The target is the PTS sugar transporter subunit IIA from Microbacterium.

Target sequence: MTVILSPLVGVVLPLADVPDQLFAQGAMGPGVAVEPPLEIVDVVSPVEGTLLQVFPHAFVVVTDEGVGVLVHLGLDTVQLQGEGFTPYAAKGDRVAAGTPVIAYDVPAIRAAGLASVVPVVVLERSADDVSLHAAEGAEITPGTPLLSV

Starting binder: MSKKKRKFARMVIVKVHVLRGIESAEEIFEEVKDEVDEEFLKEFLKFVEEYWEVFKPEEREKIKKLIELFIEKLKQ

The predicted pose of the binder on its target:
């Protein structure tokens, strides 16, 4: 069993409620989303592992057991070309759970007219493999259990 | 990294980069080309077919180009 911790502060909502059909339909995998407050927040690794990829607006971390977690900051945020995001870590880095990966300027994303919600999905897994550990609508903080696989 | 882990990482890299990354189809292909086989292509095509109507136009164009590169690689 791999416990996936919340990578940021916010309010938990169903992945199906994310206004991006790729995420809502589970194309990237099962999971949940977290809506951050309107402030600059640090986004941390949800697990101990290796950063398979780090974009300004998203990252993938993979555990030694082969569990991959995508953390995607906002929706359509690739179009911002890194504005609103400051990386702390790079592709290939080994990270502990709770290690800062990206500083997320939520006000800047919202000022650009984009959704700030953060999908947290377990890559290449079915919904049956994943359990939710936080109540929908609950406030959550970094390091609190969010999902398990 | 074991061979099995590299195969998993390959599919994850392709899906994440093509749909949410900034890399061109050619850049993605170069990263994974040595790990592409018929099984990988079959799985990728199934994924693309299942979610085709969900992809944005620019994502579709990148996917088409990437599929062309994979097919060409496997014919050689």
């Amino acid at each position: 069993m791999t416990v996936i911790l919340s990578p940021l502060v916010g309010v938990v909502l169903p992945l199906a409620d994310v206004p991006d059909q790729l995420f809502a339909q589970g194309a990237m995998g099962p999971g949940v989303a977290v809506e951050p407050p309107l402030e600059i927040v640090d986004v941390v690794s949800p697990v101990e592992g290796t950063l398979l990829q780090v974009f300004p607006h998203a990252f993938v971390v993979v555990t030694d057991e082969g569990v991959g977690v995508l953390v995607h900051l906002g929706l359509d945020t690739v179009q911002l070309q890194g504005e609103g995001f400051t990386p702390y870590a790079a592709k290939g880095d080994r990270v502990a759970a709770g290690t800062p990966v990206i500083a997320y300027d939520v006000p800047a994303i919202r000022a650009a007219g984009l959704a700030s919600v953060v999908p947290v999905v377990v890559l290449e897994r079915s919904a049956d493999d994943v359990s939710l550990h936080a109540a929908e609508g609950a406030e959550i903080t970094p390091g609190t259990p969010l999902l398990s696989v | 990294m074991s061979k099995k882990k590299r195969k998993f990482a390959r599919m994850v890299i392709v899906k994440v980069h093509v749909l949410r990354g900034i890399e061109s189809a050619e850049e993605i292909f170069e990263e994974v080309k040595d790990e592409v086989d018929e099984e990988f292509l079959k799985e990728f095509l199934k994924f693309v077919e299942e979610y085709w109507e969900v992809f944005k136009p620019e994502e579709r164009e990148k996917i088409k180009k990437l599929i062309e590169l994979f097919i060409e690689k496997l014919k050689q």

All structures and binding effects described here are a model's predictions, untested by experiment.

## Candidate 1: F8Y/M11I/R20T

In the binder's first helix, F8 rests on target V62, G68 and E124, and M11 grazes E124. Binder R20 forms a salt bridge with target D20, lies against L22 and H72, and makes a backbone hydrogen bond to H57. With these swaps, the modelled interaction gets much weaker. Y8 only brushes target E124, I11 is out of contact, and T20 keeps H57 and H72 but loses D20 and L22. No single swap can be blamed. The starting binder remains the template, the best design so far.

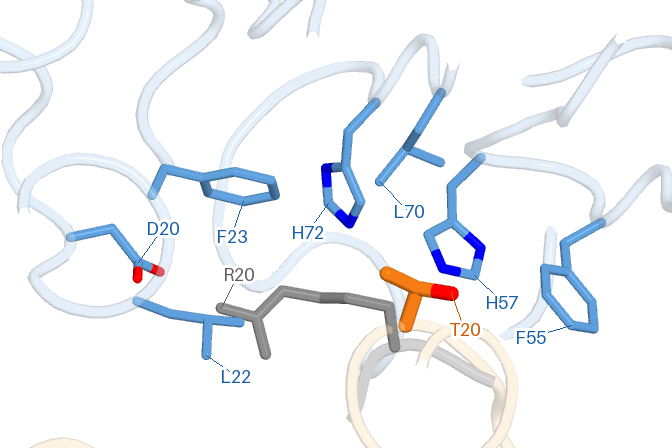
R20T near target D20, L22, H57 and H72, with the old side chain gray, the new one orange and target residues blue. Throughout, dashed lines are the polar contacts of just the one model drawn; the text goes by what most predictions agree on, which may be fewer bonds.

## Candidate 2: F8Q/M11Q/L19W

Binder F8 and M11, both near target E124, change along with L19, which leans on target L22. The calculation strongly disfavors the result. The binder docks differently, with Q8 detached, Q11 hydrogen-bonded to target E124, and W19 against target Q53 and F55. A new hydrogen bond means little when the arrangement around it has changed.

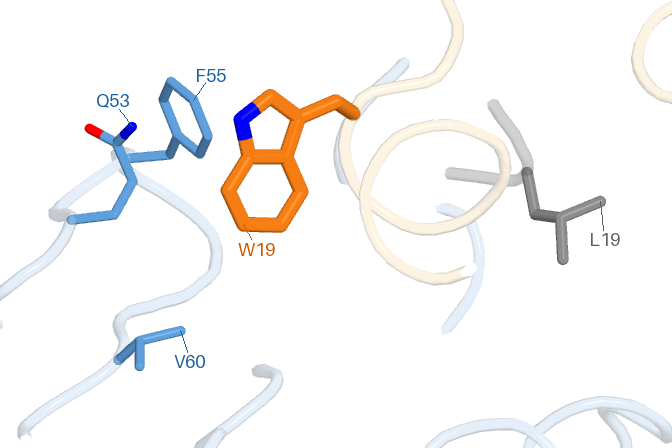
L19W with target Q53, F55 and V60, the old binder superimposed on the new pose.

## Candidate 3: V16R/H17T/Y51A

Binder V16 touches target V60, while H17 hydrogen-bonds to target Q53 and lies against F55. From the third helix, binder Y51 covers target A27. The swaps are predicted to diminish binding sharply. R16 reaches target F55, but T17 disengages and A51 only skims the surface. Lost ring contacts and a charge on a nonpolar patch may both contribute.

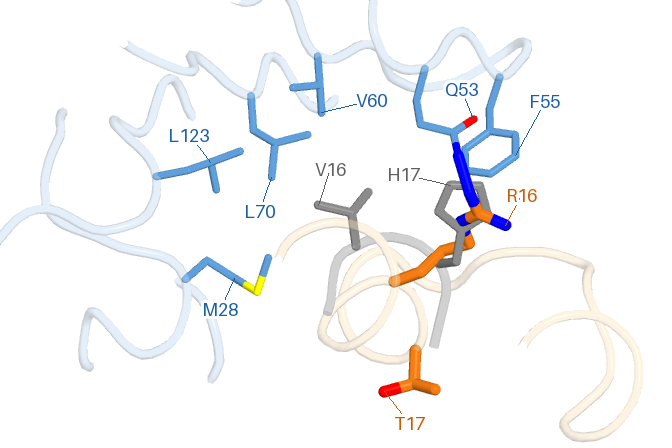
V16R/H17T near target Q53, F55, V60 and L70.

## Candidate 4: R20I

Binder R20, the partner of target D20 and neighbor of L22 and H72, now changes alone. The modelled interaction gets stronger. I20 gives up the salt bridge, keeps the backbone bond to target H57, and nestles against target F55 and H72. A branched hydrocarbon probably suits these rings better than a flexible, charged side chain. This becomes the template.

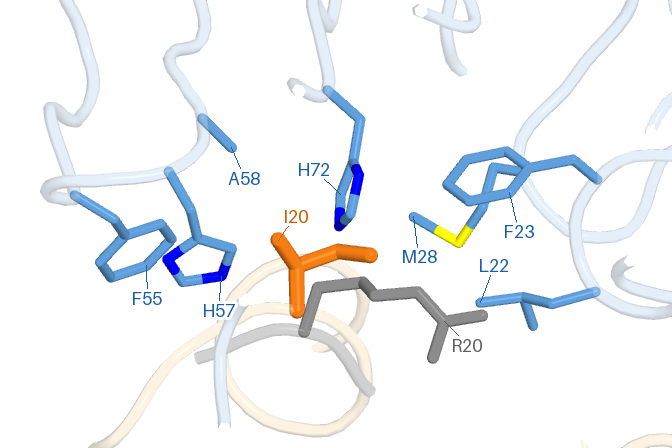
R20I among target L22, F55, H57 and H72.

## Candidate 5: L19A/V54L/E59Q

Binder L19 touches target L22 and M28, V54 meets the target helix at Q21, L22 and Q25, and E59 lies away from the interface. The calculation favors this combination. A19 retains target M28, L54 keeps the same partners, and Q59 stays clear. Leucine may fill the space along the target helix more fully, though its share of the gain is unknown. All three swaps join the template.

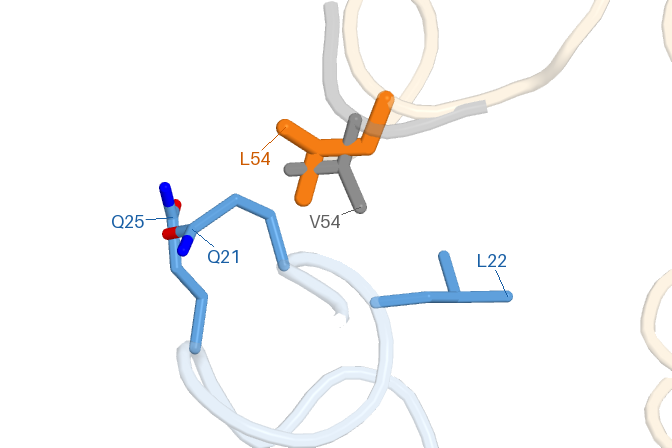
V54L against target Q21, L22 and Q25.

## Candidate 6: E50K

Binder E50, in the third helix, has no lasting contact with the target. Reversing its charge leaves predicted binding essentially unchanged. K50 finds no partner either, which likely explains the indifference, and the template keeps E50.

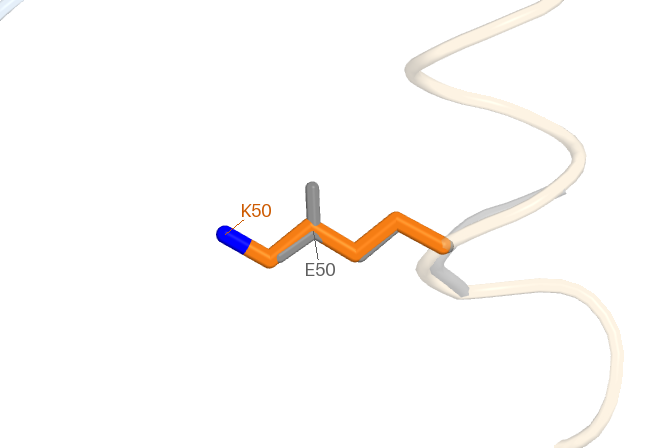
E50K, with no target residue near enough to be drawn.

## Candidate 7: V16W

Binder V16 sits on target F55 and V60. With tryptophan here, the modelled interaction gets far weaker. W16 keeps both partners and adds target Q53, but binder I20 loses target F55. The large ring seems to crowd a site sized for valine, at a neighbor's expense.

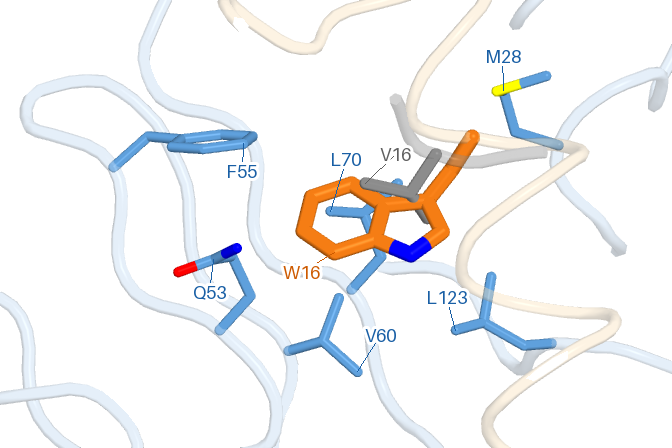
V16W among target Q53, F55 and V60.

## Candidate 8: K15L

Binder K15 lies along target E124 and forms a salt bridge with it. This swap is predicted to diminish binding greatly. L15 leaves E124 and merely grazes target M28. Leucine cannot pair with a carboxylate, so the lost bridge is a likely cause.

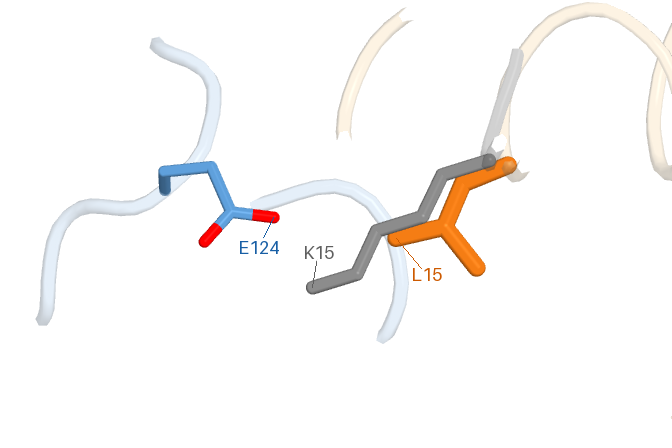
K15L beside target E124.

## Candidate 9: V16P/E31F

Binder V16 rests on target F55 and V60, and E31, in the second helix, pairs with target K91. The calculation heavily disfavors these swaps. P16 touches target M28, V60 and L123, F31 forfeits the salt bridge, and binder A9 and V12 slip off target L52. Proline lacks the amide hydrogen a helix needs, so distortion may compound the lost charge pair.

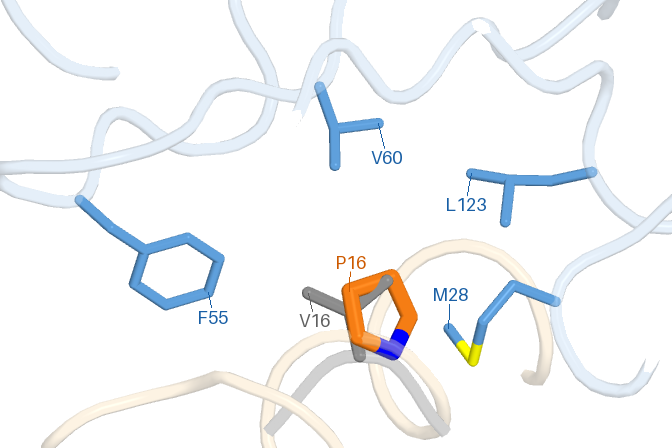
V16P near target M28, F55, V60 and L123.

## Candidate 10: F55V

The binder's own F55, in a loop after the third helix, presses on target L22. The modelled interaction gets much weaker with valine, which hardly reaches that leucine. The phenyl ring probably provides nonpolar cover that a short side chain cannot.

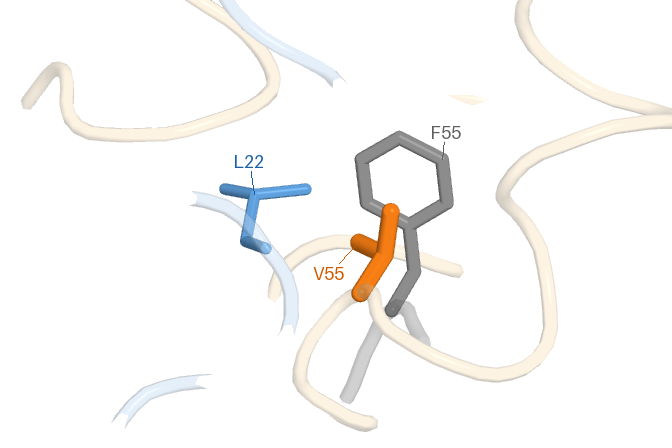
Binder F55V beside target L22.

## Candidate 11: V14A/I22A

Binder V14 does not engage the target, while I22, in the loop after the first helix, touches target V78. The pair is predicted to boost binding. A14 remains out of contact and A22 only brushes V78, so the contacts do not explain the gain. Both alanines enter the template.

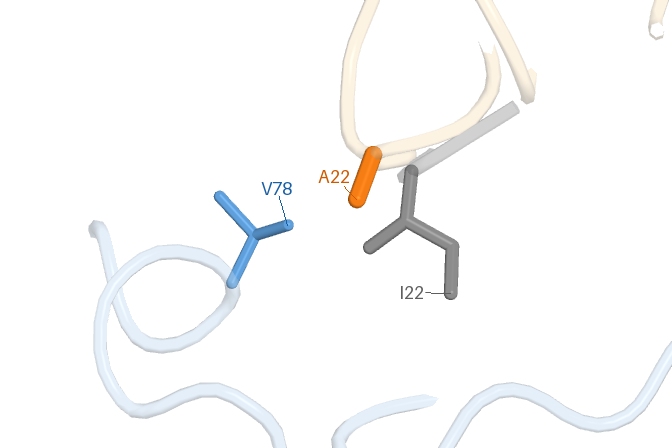
Binder I22A beside target V78.

## Candidate 12: I28K/Y51F

Binder I28, in the second helix, stays off the target, and Y51 covers target A27. The modelled interaction gets weaker. Yet K28 skims target Q53, and F51 touches both G26 and A27 of the target. The added contacts leave the decline unexplained, though isoleucine may help support the binder's own fold.

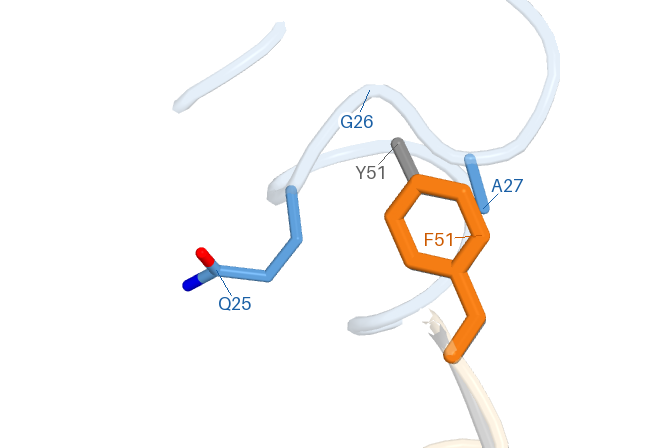
Y51F by target Q25, G26 and A27.

## Candidate 13: F8M/E43V/F47I

In this template, binder F8 leans on target E124, E43 sits near that same negative charge, and F47 grazes target A27. The swaps are strongly disfavored by the calculation. None of the new side chains holds a target contact, and binder K15 shifts toward target A27 and M28. Any relief from charge repulsion is apparently outweighed, perhaps by the loss of the rings.

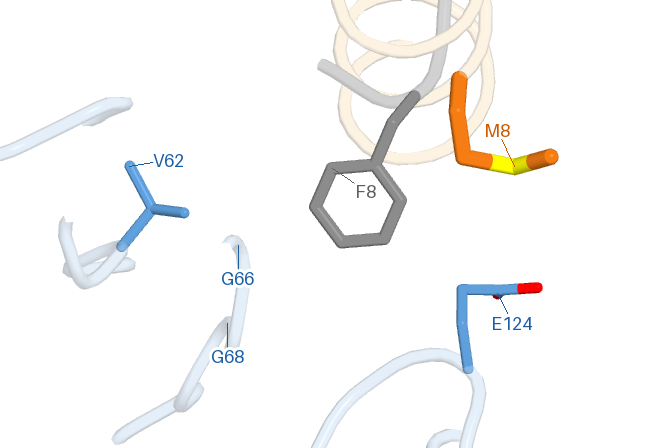
F8M near target V62, G66, G68 and E124.

## Candidate 14: K15R/H17Y/I20L

Binder K15 pairs with target E124, and H17 engages target Q53 and F55. Binder I20 touches target F55, L70 and H72. The modelled interaction gets far weaker. R15 keeps the salt bridge but fits less closely against E124, Y17 still hydrogen-bonds to Q53, and L20 trades target F55 for F23 and M28. Since the chemistry is broadly preserved, side-chain shape may be what matters.

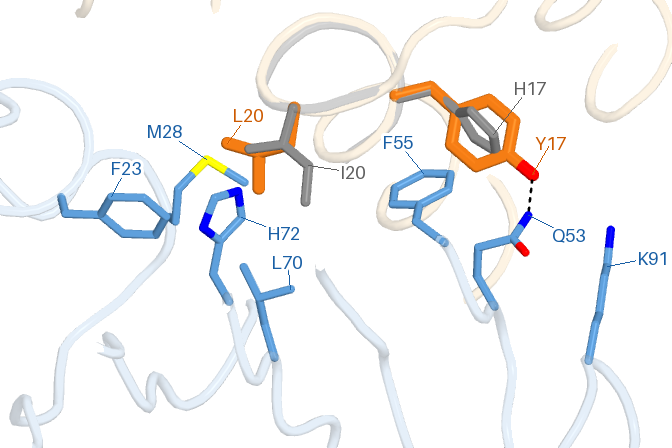
I20L/H17Y among target F23, M28, Q53, F55, L70 and H72.

## Candidate 15: F8K/K15F

Binder F8 and K15, which both touch target E124, exchange residue types. The exchange is predicted to diminish binding severely. K8 takes over the salt bridge but also comes near the positive target R125, while F15 settles on target A27 and M28. The location of the charge seems to count, beyond the mere presence of a bridge.

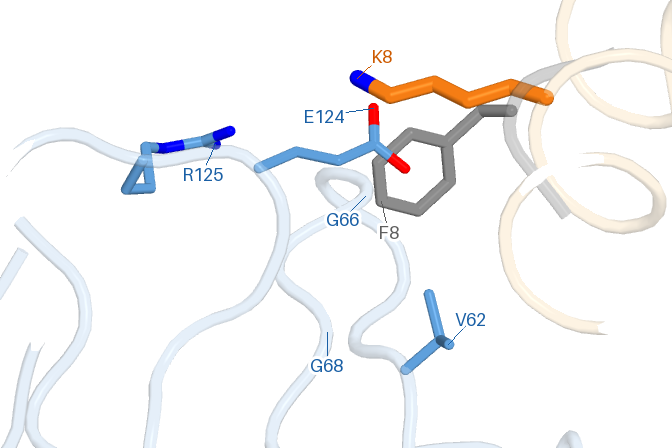
F8K near target V62, E124 and R125.

## Candidate 16: V12A/K15L/Y51F

Binder V12 spans target L52 and L123, K15 pairs with target E124, and Y51 lies on target A27. The calculation disfavors this set by a wide margin. A12 loses L52 while gaining a backbone hydrogen bond to E124, L15 is out of contact, and F51 keeps A27. K15L was costly alone and may account for much of the drop.

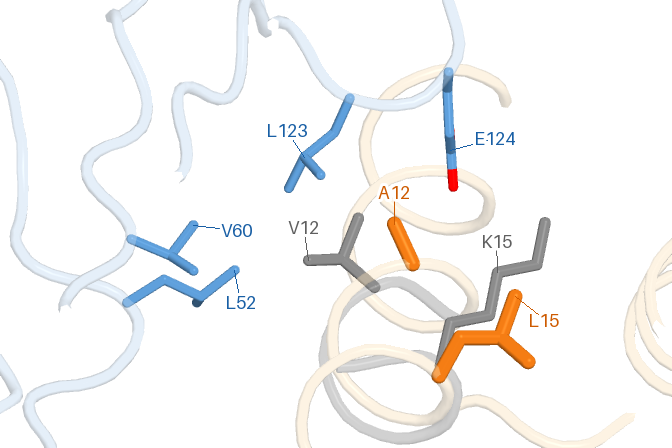
V12A/K15L near target L52, V60, L123 and E124.

## Candidate 17: I20G

Binder I20 fits against target F55, L70 and H72, its backbone bonded to H57. With glycine, the modelled interaction gets much weaker. The binder adopts another pose, in which G20 only grazes target V78. Isoleucine likely anchors this end of the helix, which glycine may also loosen.

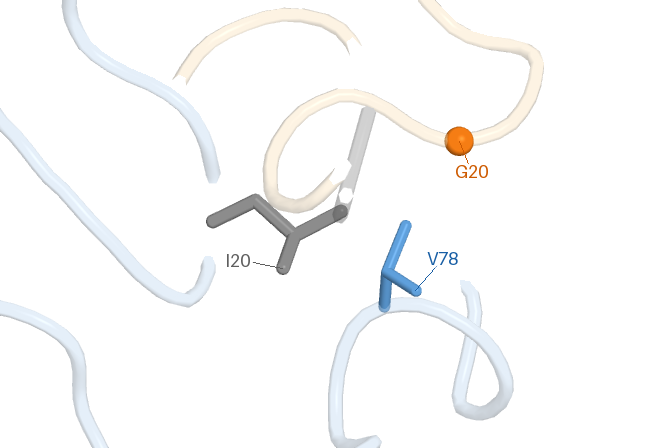
I20G near target V78, the old binder superimposed on the new pose.

## Candidate 18: F8K/K15L/I20Q

These swaps replace binder F8 and K15, beside target E124, and I20, against target F55, L70 and H72. They are predicted to diminish binding substantially. The binder shifts, leaving K8 against E124 without a salt bridge and L15 detached. Q20 hydrogen-bonds to target D20 and the backbone of D76. These polar bonds apparently cannot offset the lost charge pair and weakened nonpolar contacts.

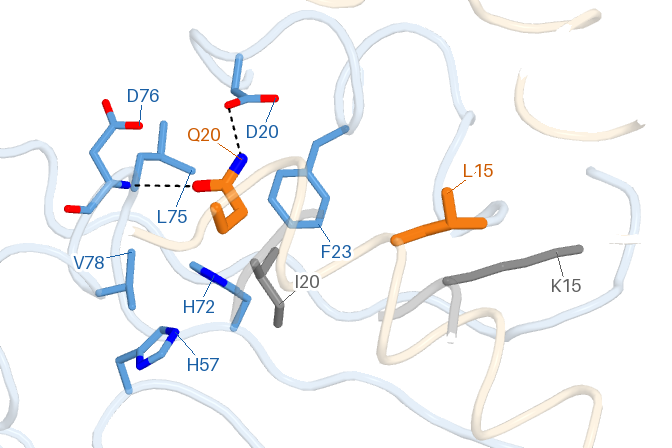
I20Q/K15L, with target D20, F23, H72 and D76 drawn.

## Candidate 19: F8E/E31F/F55I

Binder F8 touches target E124, E31 pairs with target K91, and binder F55 covers target L22. The modelled interaction gets weaker. E8 and F31 lose touch with the target, and I55 scarcely reaches L22. Each swap gives up a contact, so the cost cannot be assigned to one.

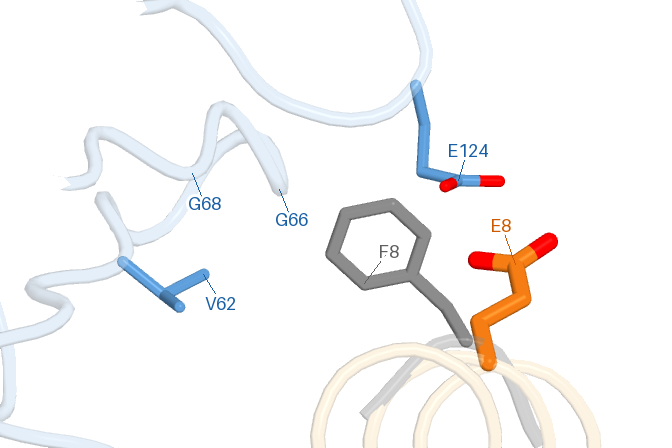
F8E near target V62, G66, G68 and E124.

## The resulting design

Candidate 11 is the best overall, carrying V14A/L19A/R20I/I22A/V54L/E59Q. Its interface is modelled with confidence, and it is predicted to bind far better than the starting binder.

Final binder: MSKKKRKFARMVIAKVHVAIGAESAEEIFEEVKDEVDEEFLKEFLKFVEEYWELFKPEQREKIKKLIELFIEKLKQ

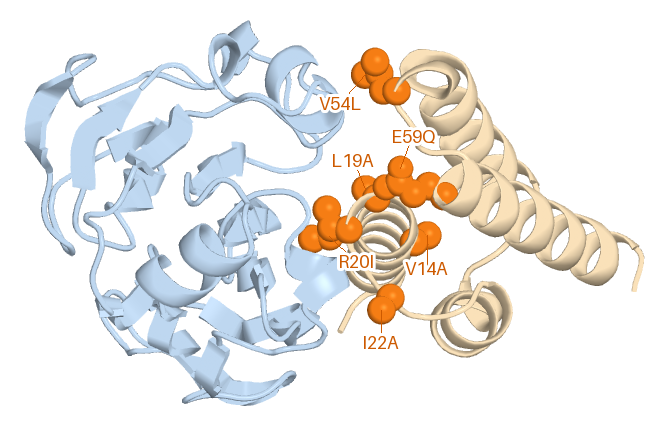
The final complex, with the target pale blue, the binder pale orange and side chains that differ from the start as orange spheres.

## What the target wants

The predictions favor a first helix that lays modestly sized nonpolar side chains across the target's strands. Binder A9, V12 and I13 gather around target L52, V16 fits against target M28, F55 and V60, and I20 meets target F55, L70 and H72. Isoleucine is preferred to arginine or glycine at position 20, and valine to tryptophan at 16. A second patch, around target L22 and A27, takes binder Y51, L54 and F55, with phenylalanine strongly preferred to valine at 55.

Among polar contacts, lysine at binder position 15, facing target E124, has the clearest support. The favored design also keeps binder H17 bonded to target Q53, K5 to the backbone of D64, E31 paired with K91, and K56 with D76, though none was changed alone. Every candidate replacing binder F8 fares worse, always alongside other swaps.

The calculations argue against bulk, and probably charge or proline, at binder position 16, against stripping the side chain from 20 or the ring from 55, and against removing or relocating the charge at 15. They accept alanine at 14, 19 and 22 in the combinations tried, and either charge at 50.